# Editing a minibinder against a bacterial GST N-terminal domain-containing protein

The surface covered by the binder was made largely of loops on a bacterial GST N-terminal domain-containing protein. One loop presented phenylalanines and leucines, another paired a leucine with basic residues, and short stretches of helix lay alongside.

Target sequence: MPKVKLHRCQFTFLHTGLDACWNAEKALRDQGIEYEVVKHNGLKKGNRPALEALSGQSKLPVIEFEDGSAYREESKDMAKRIRAGELFS

Starting minibinder, 88 residues: SNFENYLKEQGMKVEEMIVEGENVEDNAMYFGEEIEDEPDKVKPVFEKISDDEARMSFLDKKGNPEIVLIYKKKKGKWIMKVYQPKEN

Backbone model:
Amino acid sequence: MPKVKLHRCQFTFLHTGLDACWNAEKALRDQGIEYEVVKHNGLKKGNRPALEALSGQSKLPVIEFEDGSAYREESKDMAKRIRAGELFS
Amino acid sequence: SNFENYLKEQGMKVEEMIVEGENVEDNAMYFGEEIEDEPDKVKPVFEKISDDEARMSFLDKKGNPEIVLIYKKKKGKWIMKVYQPKEN
């Protein structure tokens, strides 16, 4: 399976359903999809220039595919797509 | 504090970090925007306890604390404690 980059905030210790980044990450883990975490600032608004360059917007989480394309929806929809085995469709 | 003791008695674990900037209310609101996954969850309430202390609680659908931020100012720097339940 292809490896993805999960762009998320630095609060990687938060493992709750309130955390949109965790919900996407947990779906990747549960599906056995290989991923690398790329952290972005979660403490101060407007400090994500690399994410904006990648995705055209500043919200997290964002999945980056091997070809460099970026994918984001609401995290519950991302998690649903991941758990359905459709991430790479 | 009595509230932090309550959180510890509920079995919550804590992480600490130094907060950049001087406006903890803006930081707490931004934190909430960053983690928010469901729009129908109870919106958190920010409380300024004193010039040197503030808190914000993020509740689950049953009204129990799921994430609690405790801000304390020490030696000119704000330290944010992030409380969450322990993992199973």
């Amino acid at each position: 399976m292809p490896k993805v980059k999960l762009h998320r905030c630095q609060f990687t210790f938060l493992h709750t359903g309130l955390d949109a980044c965790w919900n996407a990450e947990k779906a990747l883990r549960d599906q056995g999809i290989e991923y690398e975490v790329v952290k972005h600032n979660g403490l101060k608004k407007g400090n994500r220039p690399a994410l904006e360059a990648l995705s055209g917007q500043s919200k997290l989480p964002v999945i980056e595919f091997e070809d460099g394309s970026a994918y984001r929806e609401e995290s519950k929809d991302m998690a649903k797509r991941i758990r359905a085995g459709e991430l790479f469709s | 504090s009595n509230f932090e003791n309550y959180l510890k008695e509920q079995g919550m674990k804590v992480e600490e970090m130094i907060v950049e900037g001087e406006n903890v209310e803006d930081n707490a609101m931004y934190f909430g925007e960053e983690i928010e996954d469901e729009p129908d969850k109870v919106k958190p309430v920010f409380e300024k306890i004193s010039d040197d202390e503030a808190r914000m609680s993020f509740l689950d659908k049953k009204g129990n604390p799921e994430i609690v931020l405790i801000y304390k100012k020490k030696k000119g720097k704000w330290i944010m404690k992030v409380y969450q339940p322990k993992e199973n």

All structures and outcomes described here were computed predictions, and none came from an experiment. Each mutant was built from the best design so far, called the reference, and compared with it. Residues belong to the binder unless marked as the target's.

## Y30→F, K41→F and E87→A

Y30, in the second helix, lay against target G42, L43, K44 and K45 and hydrogen-bonded to target R48. Of the loop residues, K41 had no consistent contact, while E87 touched and hydrogen-bonded to target H15. The mutant ranked far worse, and the starting design remained the reference. No reliable binding arrangement emerged. Removing the tyrosine hydroxyl and the glutamate carboxylate may have cost polar anchors, but the three edits could not be separated.

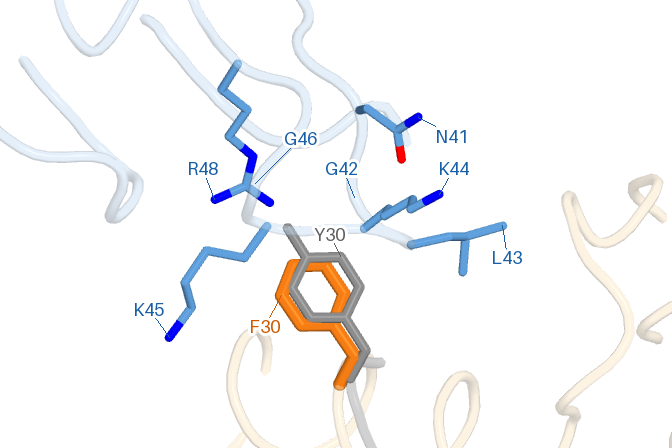
Y30→F beside target G42 to K45 and R48, with the old side chain in gray, the new one in orange and target residues in blue. Only one of the repeated predictions is pictured each time, with dashes for its possible hydrogen bonds; a bond that most other predictions lack is treated as absent in the text.

## I67→F

I67, on the fourth strand, packed against target L14 and L18. With phenylalanine there, the design was expected to be a much weaker binder and was dropped. It could not be placed confidently on the target, so the cause was uncertain; a rigid ring may have been too bulky for the space.

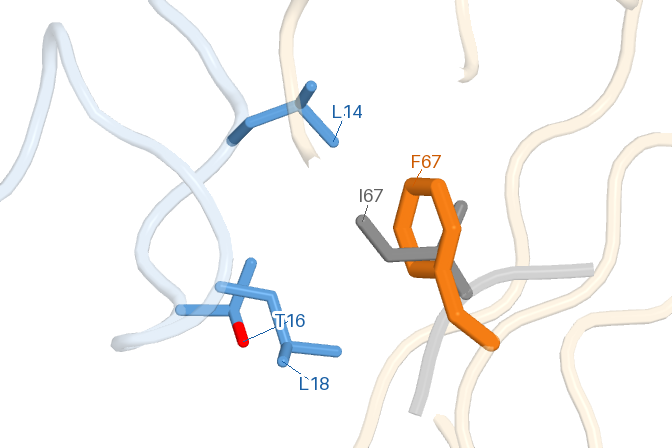
I67→F with target L14, T16 and L18.

## E15→V, Y30→Q and L59→W

E15, on the first strand, rested on target F13, and Y30 spanned target G42 to K45. L59, on the third strand, had no persistent contact. This combination ranked far worse and was discarded. The binder shifted: Q30 touched only target L43, neither V15 nor W59 engaged steadily, and D37 lost its backbone bond to target L18. Loss of the broad tyrosine ring was a plausible cause, though not an isolated one.

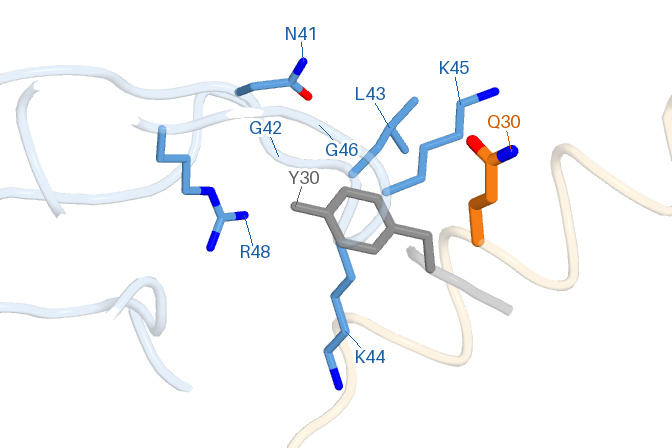
Y30→Q with the target loop from N41 to G46, and R48.

## E34→Q, D37→H and V82→I

E34, in the second helix, formed a salt bridge with target R48. The loop residue D37 packed on target L18 and A20, bonding to the backbone of the former and to target N23 and S75. V82, on the fifth strand, touched target F13. The mutant ranked better and became the reference, carrying all three edits forward.

Q34 traded the salt bridge for a backbone-to-backbone hydrogen bond with target A20, H37 made no steady contact, and I82 reached target F11 as well as F13. E20 also picked up target N41 and L43. Fuller hydrophobic packing or a reseated loop may have helped, but no edit could be credited individually.

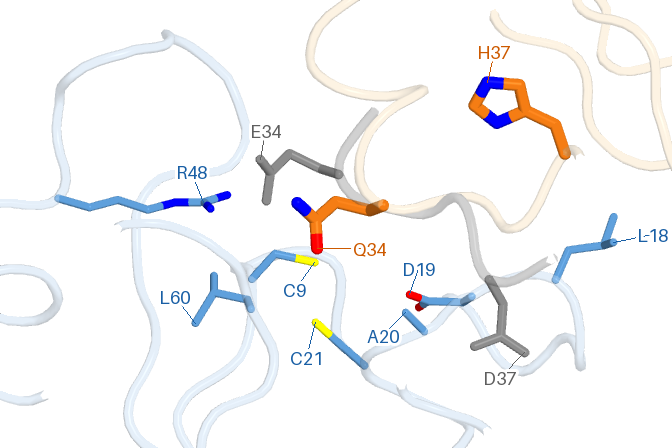
E34→Q and D37→H near target L18, D19, A20, R48 and L60.

## N27→H

N27, in the second helix, hydrogen-bonded to the backbone of target L43. Histidine gave a design expected to bind much more weakly, leaving the reference unchanged. H27 packed on that leucine without the bond, and Y30 lost its packing on target R48. The compact amide probably met the backbone with a geometry that the ring could not reproduce.

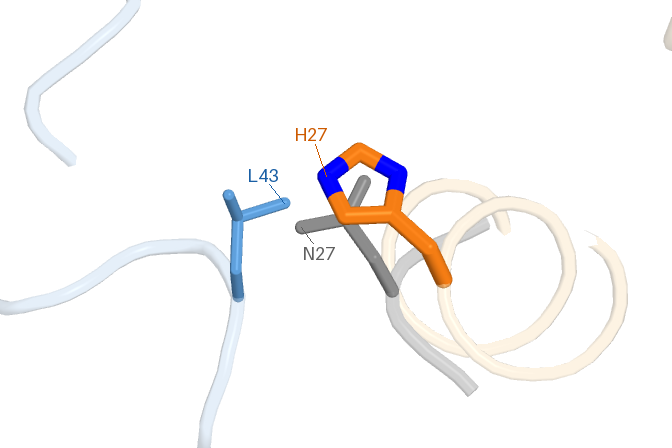
N27→H beside target L43.

## F31→Y

F31, also in the second helix, packed against target F11 and L14. The tyrosine mutant ranked far worse and was not retained. Y31 kept both partners, but Q34 lost its backbone bond to target A20 and bonded to target R48 instead. The added hydroxyl may have been hard to accommodate in this nonpolar site, displacing the end of the helix.

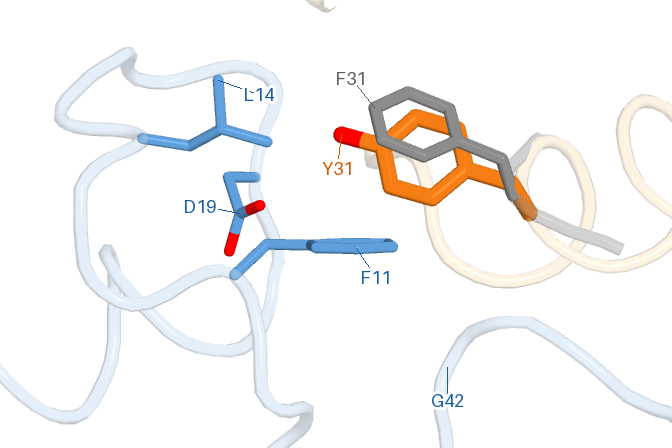
F31→Y among target F11, L14, D19 and G42.

## Q34→L

Q34 was bonded through its backbone to target A20. Replacing it with leucine made for a much weaker expected binder, so glutamine stayed. L34 had no lasting contact, and the salt bridge between E33 and target K45 disappeared. Since leucine has the same backbone groups, the polar side chain had presumably helped hold this segment in position.

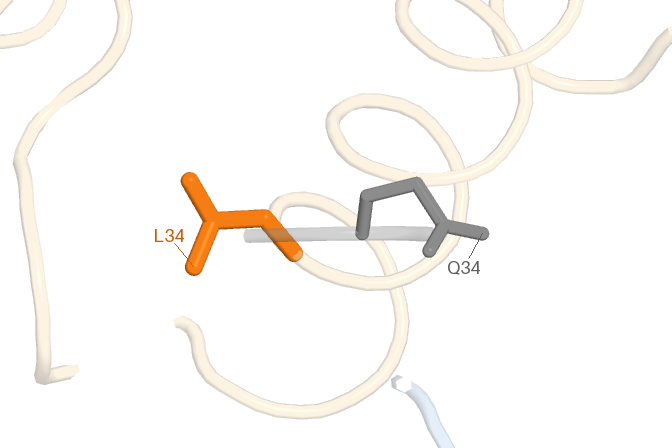
Q34→L, with the old binder superimposed on the new pose and no target residue near enough to draw.

## Q84→F

Q84, on the fifth strand, hydrogen-bonded to the backbone of target F13 and H15 and touched target L14. The mutant was expected to be a stronger binder and took over as the reference. F84 gave up those bonds and packed on target F13 and L14. Covering these hydrophobic side chains with a ring apparently outweighed the lost polar interactions. The contacts of E20 with target N41 and L43 also vanished, suggesting that they were dispensable.

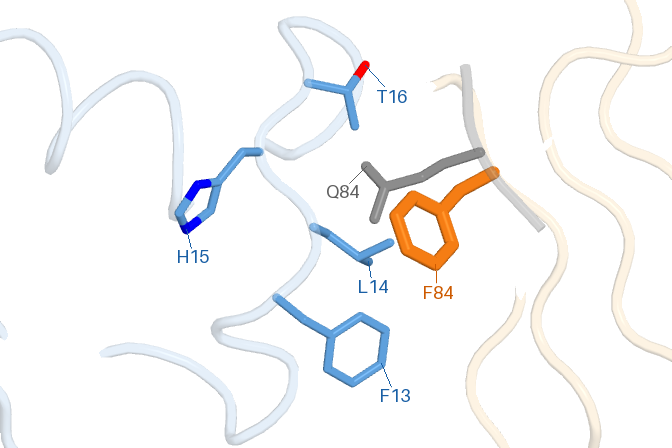
Q84→F against target F13, L14, H15 and T16.

## K41→W

In this reference, the loop residue K41 only grazed target L18. Tryptophan ranked better and was kept, making this mutant the new reference. W41 formed no consistent contact with the target, so the contacts did not explain the gain. An indirect effect on the binder's own loop was possible.

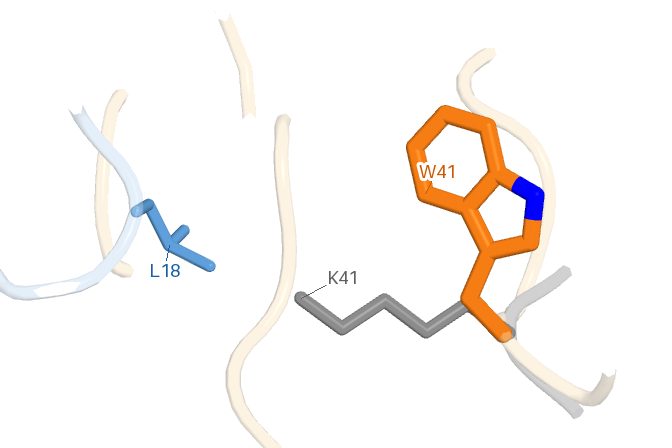
K41→W near target L18.

## Q34→A

By now Q34 packed on target L60 and hydrogen-bonded to its backbone, besides bonding to target A20. The alanine mutant ranked far worse and was set aside. A34 made no steady contact, while E33 lost target K45 and E36 lost its hydrogen bond to target N23. As with leucine, the absence of the amide seemed to unsettle the neighboring residues.

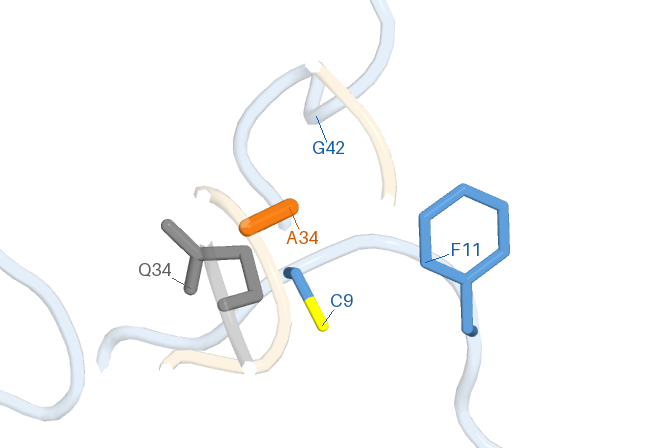
Q34→A with target C9, F11 and G42, the old binder overlaid on the new pose.

## I18→V

I18, on the first strand, made only glancing contact with target L43. The valine mutant ranked about the same, and the reference was retained. V18 brushed the same leucine, suggesting that the deleted carbon had contributed little at this peripheral position.

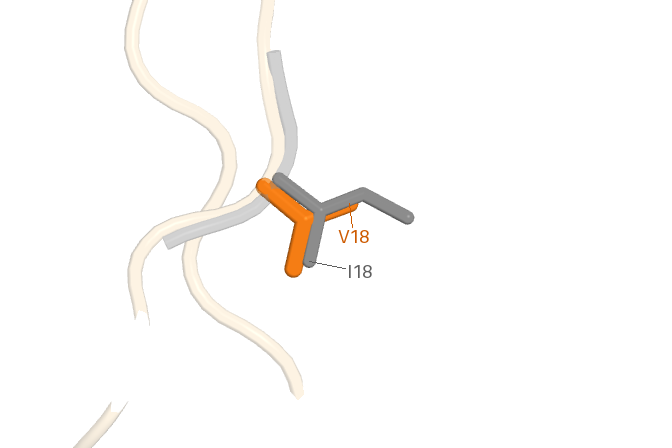
I18→V, with no target residue close enough to be shown.

## F84→P

F84 covered target F13 and L14. With proline, the design was expected to be a far weaker binder and went no further. P84 touched only the leucine, and contacts were also lost from I35 to target L18 and from E66 to target T16. Proline offered less surface and, lacking a backbone NH, may have distorted the strand.

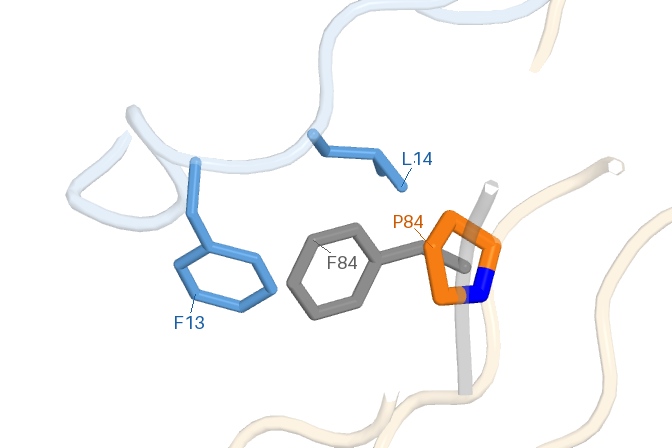
F84→P beside target F13 and L14.

## E15→L

E15 lay against target F13. Leucine ranked worse, so glutamate was kept. L15 still packed on that ring, but M17 lost target F13, M80 lost target F11, and the salt bridge from E33 to target K45 broke. The branched side chain may have disturbed nearby packing, despite being more hydrophobic.

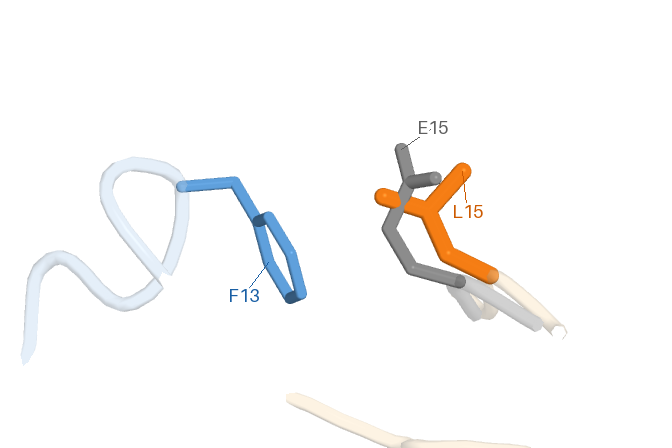
E15→L next to target F13.

## F31→M

F31 sat against target F11 and L14. The methionine mutant ranked far worse and did not replace the reference. M31 retained only target F11. Q34 again exchanged its bond to target A20 for one to target R48, and E36 came close to the like-charged target E74. Together with the tyrosine result, this suggested a site closely fitted to an unsubstituted phenyl ring.

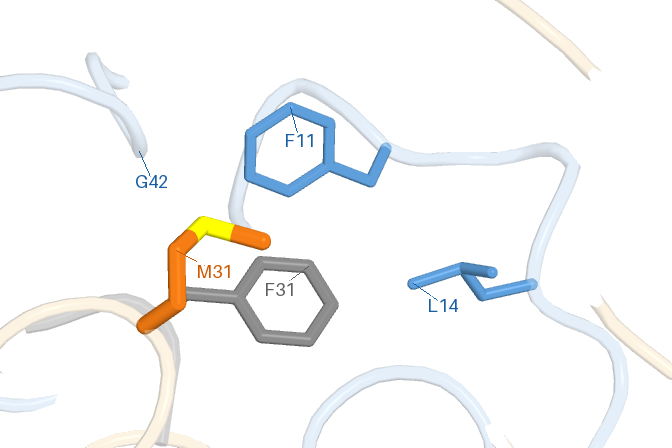
F31→M with target F11, L14 and G42.

## E33→A

E33, in the second helix, formed a salt bridge with target K45. Alanine yielded a weaker expected binder and was not adopted. A33 had no stable partner, and N27 lost its bond to the backbone of target L43, although F31 and M80 gained packing on that leucine. The charge pair probably helped align the helix with the basic loop.

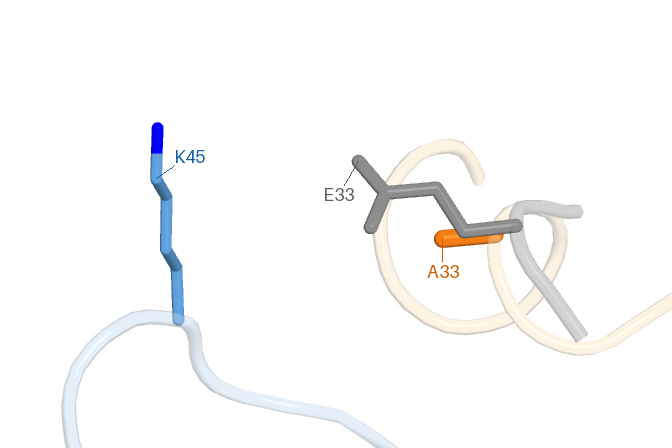
E33→A opposite target K45.

## E87→G

E87, in the terminal loop, packed on and hydrogen-bonded to target H15. The glycine mutant ranked worse, and the reference stood. G87 scarcely reached the histidine. The loss of the side-chain interaction, perhaps with added flexibility in the tail, was the likely cause.

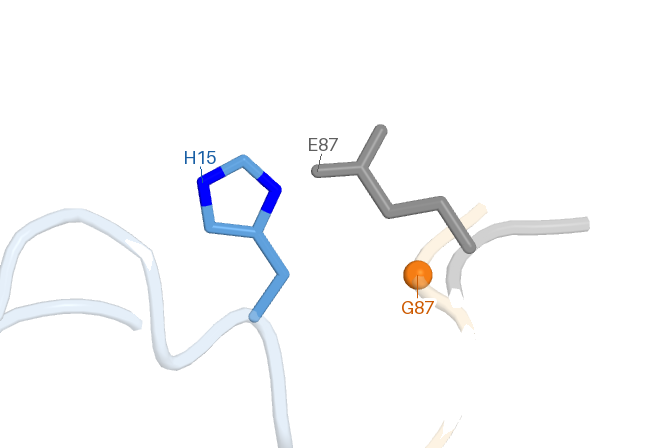
E87→G beside target H15.

## Y30→E, F31→L and E33→R

In the second helix, Y30 covered target G42 to K45 and R48, F31 packed on target F11 and L14, and E33 paired with target K45. The triple mutant was expected to be a much weaker binder and was discarded. E30 formed a salt bridge with target R48 but lost target G42. L31 lost target L14 while gaining a backbone bond to target G42, and R33 placed a positive charge near target K45. Reduced aromatic packing and charge repulsion may both have contributed.

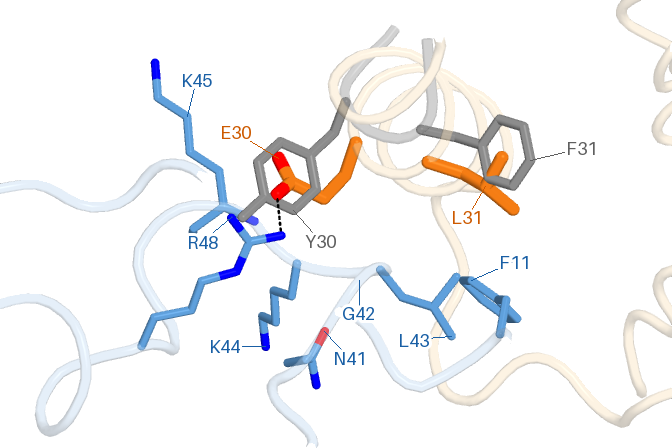
Y30→E and F31→L with target F11, N41 to K45 and R48.

## The final design

The best design was the reference established by K41→W, which also carried E34→Q, D37→H, V82→I and Q84→F. It ranked far better than the start, and its interface was predicted with confidence.

Final sequence: SNFENYLKEQGMKVEEMIVEGENVEDNAMYFGEQIEHEPDWVKPVFEKISDDEARMSFLDKKGNPEIVLIYKKKKGKWIMKIYFPKEN

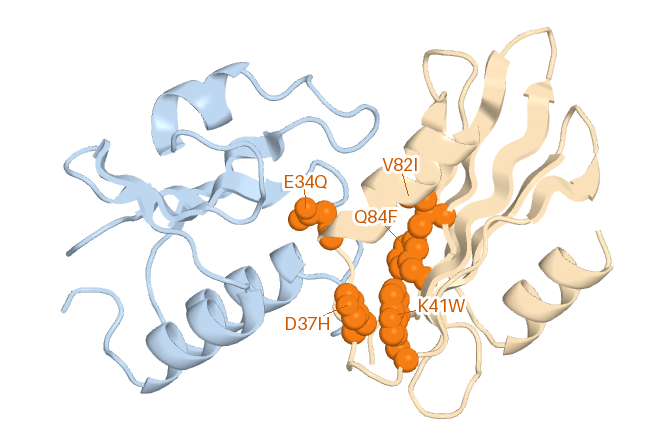
The whole final complex, with the target in pale blue, the binder in pale orange and side chains that differ from the start as orange spheres.

## What this target wants from a binder

The predictions favored well-fitted hydrophobic cover over target F11, F13 and L14, with phenylalanine at binder positions 31 and 84, flanked by M17, M80 and I82. Isoleucine was preferred to phenylalanine at 67, beside target T16 and L18. Tryptophan at 41 helped for reasons the contacts left unexplained.

Along the target's basic loop, the favored residues were asparagine at 27 for the backbone of target L43, an acid at 33 for target K45, and tyrosine at 30, although that position was only edited in combination. Glutamine was preferred at 34, by target A20 and L60, as was glutamate at 15 and 87. E36, never edited, tied the adjoining loop to target L18, A20, N23 and S75.

The predictions argued against larger rings at 27 and 67, tyrosine or methionine at 31, leucine or alanine at 34, proline at 84, and removal of the glutamates at 15, 33 and 87. Added hydrophobicity was not enough by itself: it was favored over target F13 and L14 at position 84, but disfavored where it replaced the polar side chains at 15 and 34.